Shaping a nanobody against an alpha/beta fold hydrolase

The starting design is a 122-residue nanobody that sets all three of its CDR loops against an alpha/beta fold hydrolase from Enterobacteriaceae, possibly a single domain of that protein. All structures and binding effects described here are computed, not measured.

Target sequence: MNTIYERGASPFIPGFELRDVVLENGIMLRVAIGGSGAPLVMLHGHPQNHVTWRKVAPELAKYYTVILPDLRGYGDSSKPASDETHRPYSKRVMANDIVMLMNALQIQTFSFIGDG

Starting nanobody: QVQLQESGGGLVQAGGSLRLSCAASGTDIKNLAMGWYRQAPGKERELVASILLQVLTSYADSVKGRFTISRDNAKNTVYLQMNSLKPEDTAVYYCAVALYGGGRSEEDYDYWGQGTQVTVSS

The predicted pose of the binder on its target:
């Protein structure tokens, strides 16, 4: 079953392509991907989306395969409803999304940069 | 130095299949953007397919559903499986690698193979 969908060139980040990645847990993440080289994942903070990286990502893409997801609840990714436990947006659940993303992209090792 | 060697081209009847191979030396292609381009007589060279990592593929509209790009990192090799070939697929096919930047456009590719001829007869 195909879990990665092409969505064309990024309108905001030169040289990057958009993908929608359906994770094993059913969450869909919008990802901008560009460059060539070792994988580097850049995670935005609240309340941003992946476009927060637009000024630095093209330069890093000269040296890395740069991967810029919208975290669940942000940007163009799935926005599951929160409940009174807030578990759907816990740090553990959101971190697991990134692990599942790397698995879907068949990336075994990567570096990351986080904002917060 | 980086070198790319294509193989697998030839003459095939319409509806047939070919598999092109591109063996790389001088660099490990595991994390690099790779692409297949083609140039038919009298036409500009055009992107056919590209691959980044194992699963991030892109295809020209004219080949979607018929061609598949893949890589075998243990052999440092990229493939183009071409099925349901048509006379308009006749071209010289080039393998290319990007050491810098993504593989979105022709100028992103730093090294190119010498090309392999594919001829599809009707």

Residues are numbered sequentially along each chain, not by an antibody scheme. CDR2 lays nonpolar side chains against target I4, I33, L105 and I107, while CDR1 and CDR3 use their backbones to hydrogen-bond with the target loop at S36 and G37. Each candidate carries one or two swaps in the nanobody and is compared with the template, the best design so far.

The first candidate is Y59Q/R104Y. Y59 in CDR2 grazes target E6, and R104 in CDR3 rests against target G15. The pair ranks far worse, and the nanobody can no longer be placed reliably on the target. Either swap could be responsible.

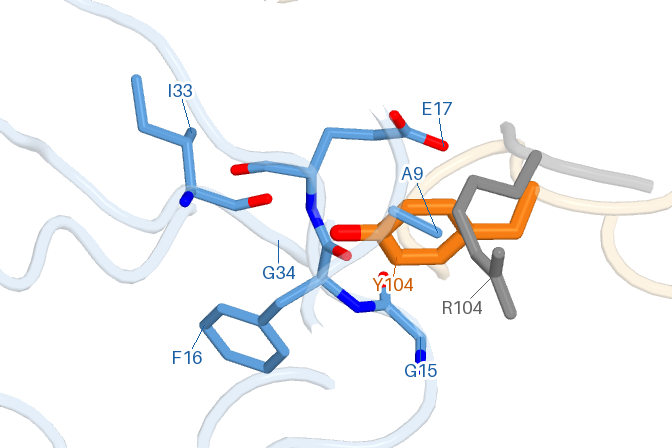
R104Y overlaid on the template's pose, with the old side chain gray, the new one orange and target residues including G15, F16 and E17 blue. The close-ups each come from a single predicted structure, whose polar contacts are dashed; only those that persist from model to model count as bonds in the text.

G102S/R104M changes the same arginine along with a CDR3 glycine that brushes target G35 and S36. Computed binding goes down sharply, leaving no dependable model of the complex. Losing the charge or the glycine's flexibility might matter, but the pair cannot separate them.

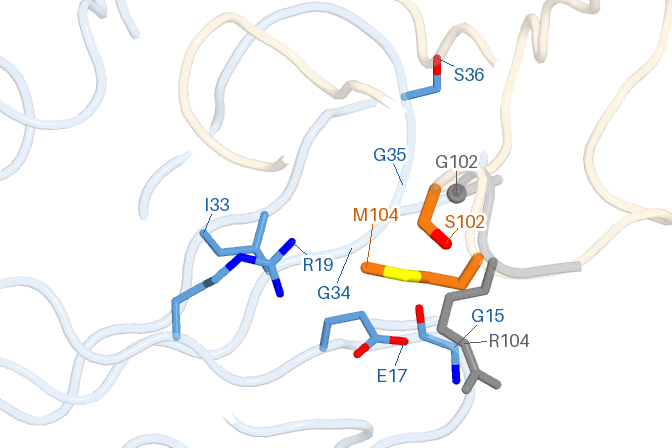
G102S/R104M overlaid on the template's pose, near target G15, E17, G35 and S36.

In CDR2, L52F/L56P replaces L52, which touches target T65, and L56, which nestles among target I4, I33 and L105. This candidate comes out far behind in the prediction, its position uncertain. Proline may distort the loop, or phenylalanine may fit poorly.

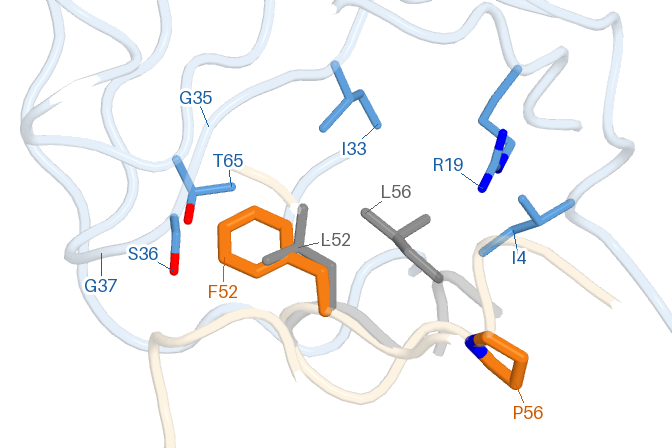
L52F/L56P overlaid on the template's pose, near target I4, I33 and T65.

V55S puts a small polar residue where a CDR2 valine meets target I4, L105 and Q106. It ranks far worse and yields no trustworthy placement. The likely reason is that serine cannot cover this largely nonpolar surface as valine does.

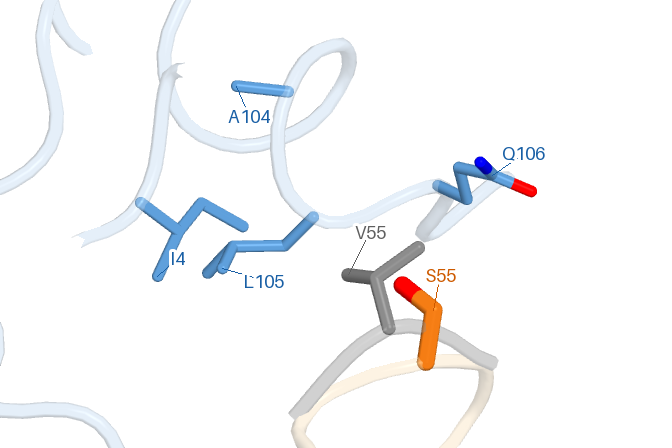
V55S overlaid on the template's pose, near target I4, L105 and Q106.

Next door, L56K gives a charge to the position facing target I4, I33 and L105. The swap is predicted to diminish binding greatly, and no clear arrangement emerges. Burying a charge among these hydrocarbon side chains is probably costly, and nearby target R19 may repel it.

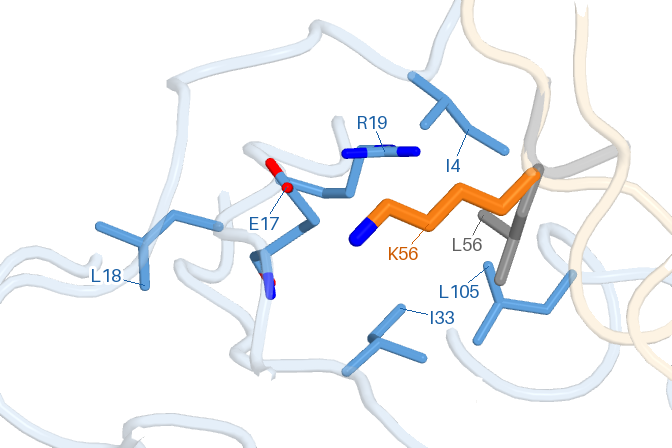
L56K overlaid on the template's pose, near target I4, R19, I33 and L105.

N31H/S58N spans two loops. N31 in CDR1 lies against target G37 and A38 and forms backbone hydrogen bonds with G37 and T65, while S58 in CDR2 skims target E6 and R19. The candidate falls far behind in the prediction and cannot be positioned with confidence. N31 has more to lose, but neither swap is tested alone.

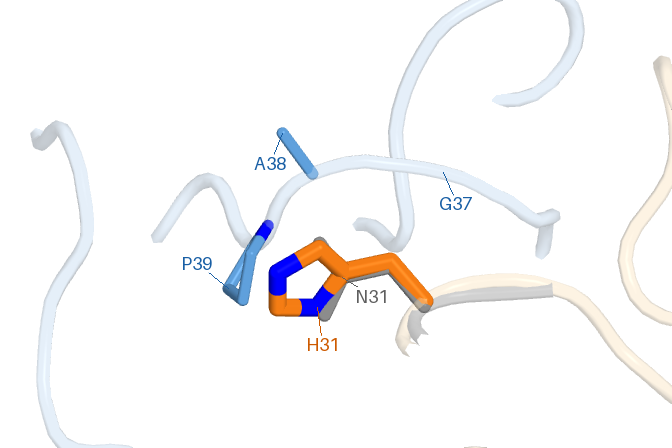
N31H overlaid on the template's pose, near target G37, A38 and P39.

L56I exchanges the leucine among target I4, I33 and L105 for its isomer. Computed binding goes up, and this candidate becomes the template. Isoleucine keeps those contacts and also reaches target R19. Elsewhere, binder L52 meets target G34, binder S58 hydrogen-bonds to target R19, and binder K64 forms a salt bridge with target E6, although binder G101 loses its backbone bond to target S36. Unlike lysine, isoleucine preserves the nonpolar character, and branching nearer the backbone may settle the loop more favorably.

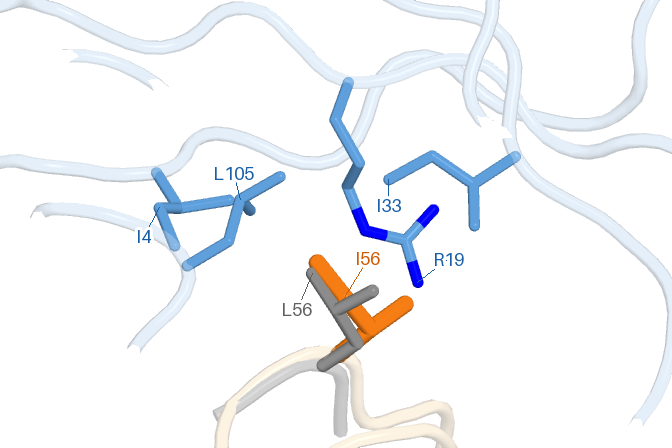
L56I with target I4, R19, I33 and L105.

G101T alters a CDR3 glycine whose backbone, in this template, hydrogen-bonds to that of target K62. It ranks worse. The bond disappears, and threonine makes only glancing contact with target G35, S36, A61 and K62. The bond may need a backbone shape that glycine adopts more easily.

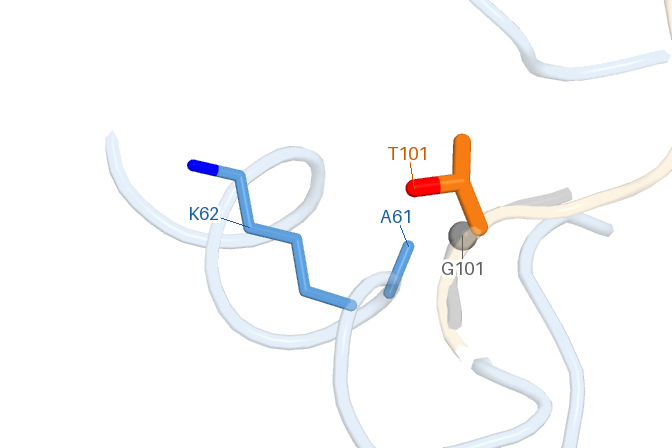
G101T with target A61 and K62.

L32E introduces an acid where a CDR1 leucine lightly touches target S36 and G37. Computed binding goes down. Glutamate retains just a faint contact with target S36, a change too small to explain the result.

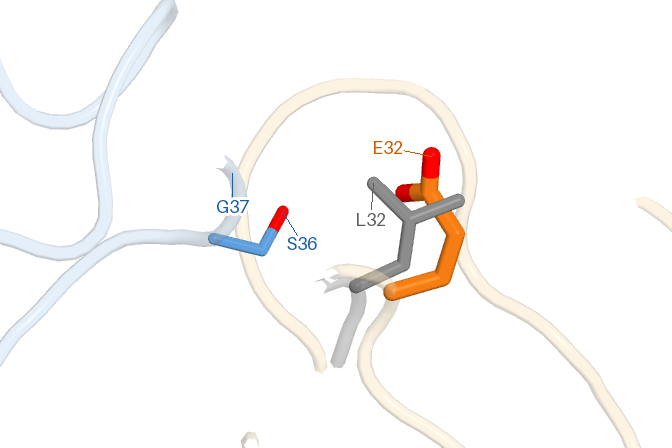
L32E with target S36 and G37.

Back in CDR2, L53K replaces a leucine pressed against target T65 and I107. The candidate ranks far worse, with no reliable placement. As at binder position 56, lysine seems ill suited to a site built on nonpolar contact.

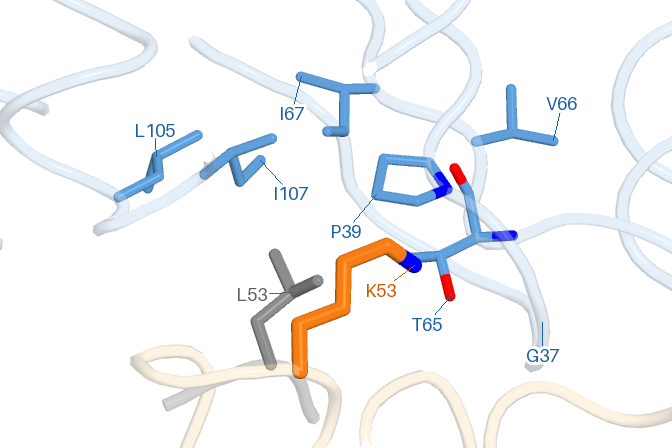
L53K overlaid on the template's pose, near target P39, T65 and I107.

R104V removes an arginine that rests on target G15 and, in this template, forms a salt bridge with target E17. Predicted binding drops steeply, and the complex becomes uncertain. This swap isolates position 104, and suggests that arginine's reach, charge or both help hold CDR3 on the target.

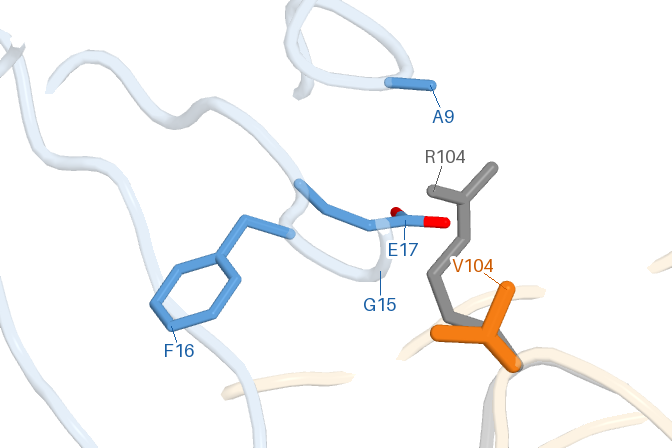
R104V overlaid on the template's pose, near target G15, F16 and E17.

G102I adds bulk where glycine only brushes target G35, S36 and A61. It comes out behind in the prediction. Isoleucine does reach target E17 and I33, and new contacts form elsewhere with target S36 and E6. In CDR1, however, N31 loses its contact with target A38 and its bond to T65, and binder A33 loses its bond to target S36. The larger side chain may shift the nanobody at CDR1's expense.

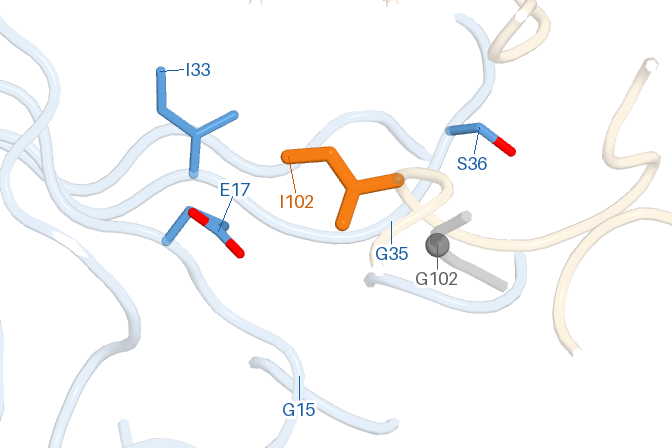
G102I with target E17, I33, G35 and S36.

T57D/R104H changes T57 in CDR2, which has a backbone hydrogen bond to target R19, and the arginine beside target G15 and E17. The pair ranks far worse and gives no credible complex. Given R104V, losing the arginine could be enough, though the aspartate's effect is unknown.

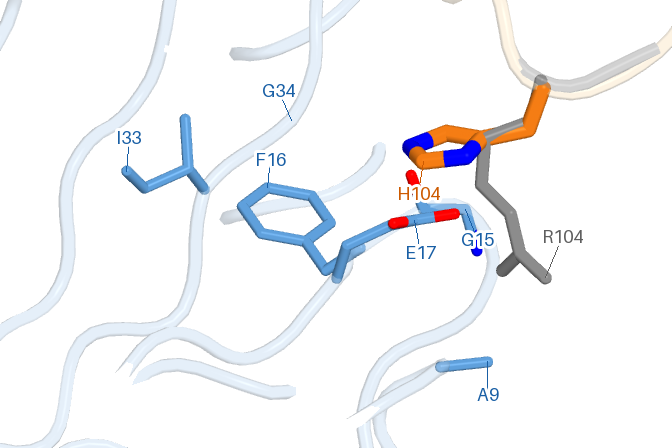
R104H overlaid on the template's pose, near target G15, F16 and E17.

L52R places a long, charged side chain where leucine contacts target G34 and T65. It is predicted to boost binding and joins L56I in the template. Arginine keeps both contacts and adds a hydrogen bond to the backbone of target G35. Binder A33 and L53 gain contact with target S36 and P39, respectively. Meanwhile binder N31 loses its bond to target T65, and binder Q54 and I56 draw away from target Q106 and I4. Arginine's hydrocarbon stem plausibly stands in for leucine while its tip finds a polar partner.

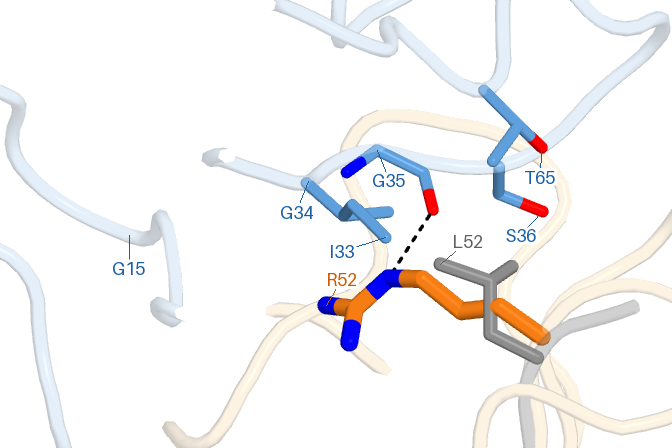
L52R with target G34, G35, S36 and T65.

S105R/D108S changes two CDR3 residues that have no lasting contact with the target. The candidate comes out ahead in the prediction, and both swaps enter the template. Binder R105 now lies against target G15, while binder S108 stays free. Binder S58 hydrogen-bonds to target E6 and R19, and binder Y100 meets target K62. In exchange, binder A33 and R52 lose their packing against target S36 and T65, and binder K64 loses its salt bridge. The new contacts may help, as may a more positive loop near target E6 and E17, but neither swap can be credited alone.

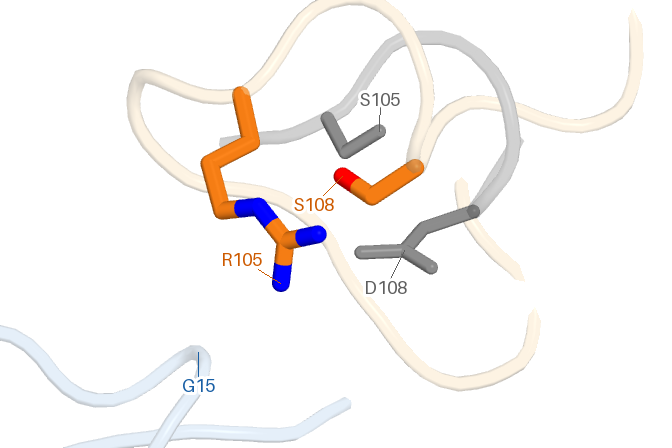
S105R/D108S with target G15.

Y59M replaces the CDR2 tyrosine that grazes target E6. Computed binding is essentially unchanged, so the template keeps tyrosine. Methionine touches target E6 just as lightly, and a new backbone bond between binder Y100 and target S36 brings no evident gain. The ring appears dispensable, which points toward R104Y as the problem in Y59Q/R104Y without proving it.

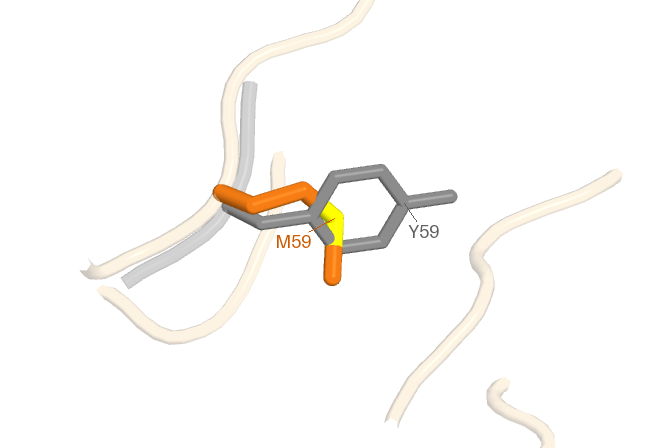
Y59M, with no target residue close enough to be drawn.

The best design overall is L52R/L56I/S105R/D108S. It ranks far better than the starting design, and its interface is predicted with confidence.

Final nanobody: QVQLQESGGGLVQAGGSLRLSCAASGTDIKNLAMGWYRQAPGKERELVASIRLQVITSYADSVKGRFTISRDNAKNTVYLQMNSLKPEDTAVYYCAVALYGGGRREESYDYWGQGTQVTVSS

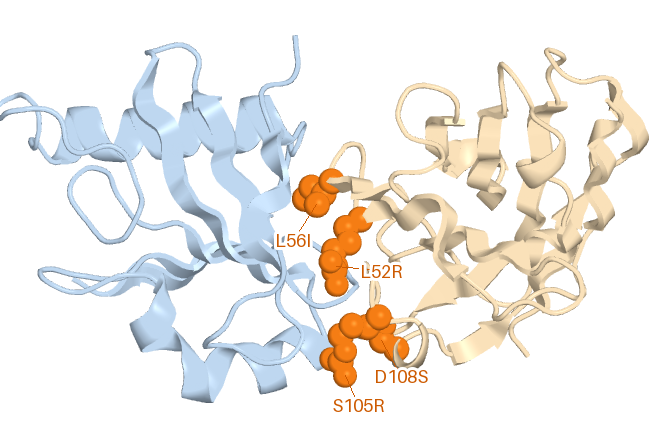
The final complex, with the target pale blue, the nanobody pale orange and the side chains of L52R/L56I/S105R/D108S as orange spheres.

Against this target, the predictions favor a nonpolar center in CDR2: leucine at 53 against target P39, T65 and I107, valine at 55 against target I4, L105 and Q106, and isoleucine at 56 against target I33 and L105. Around it they favor polar side chains with partners in reach. In the final model, binder R52 bonds to the backbone of target G35 and forms a salt bridge with target E17, binder R104 pairs with target E6, and binder S58 bonds to target E6 and R19. Binder R105, favored together with S108, covers target G15, while binder N31, A33 and A98 hold target S36 and G37 through backbone hydrogen bonds.

The predictions disfavor lysine at binder positions 53 and 56, serine at 55, glutamate at 32, branched residues in place of G101 or G102, and removal of R104. Positive charge fares best where it finds a partner and leaves the nonpolar center intact.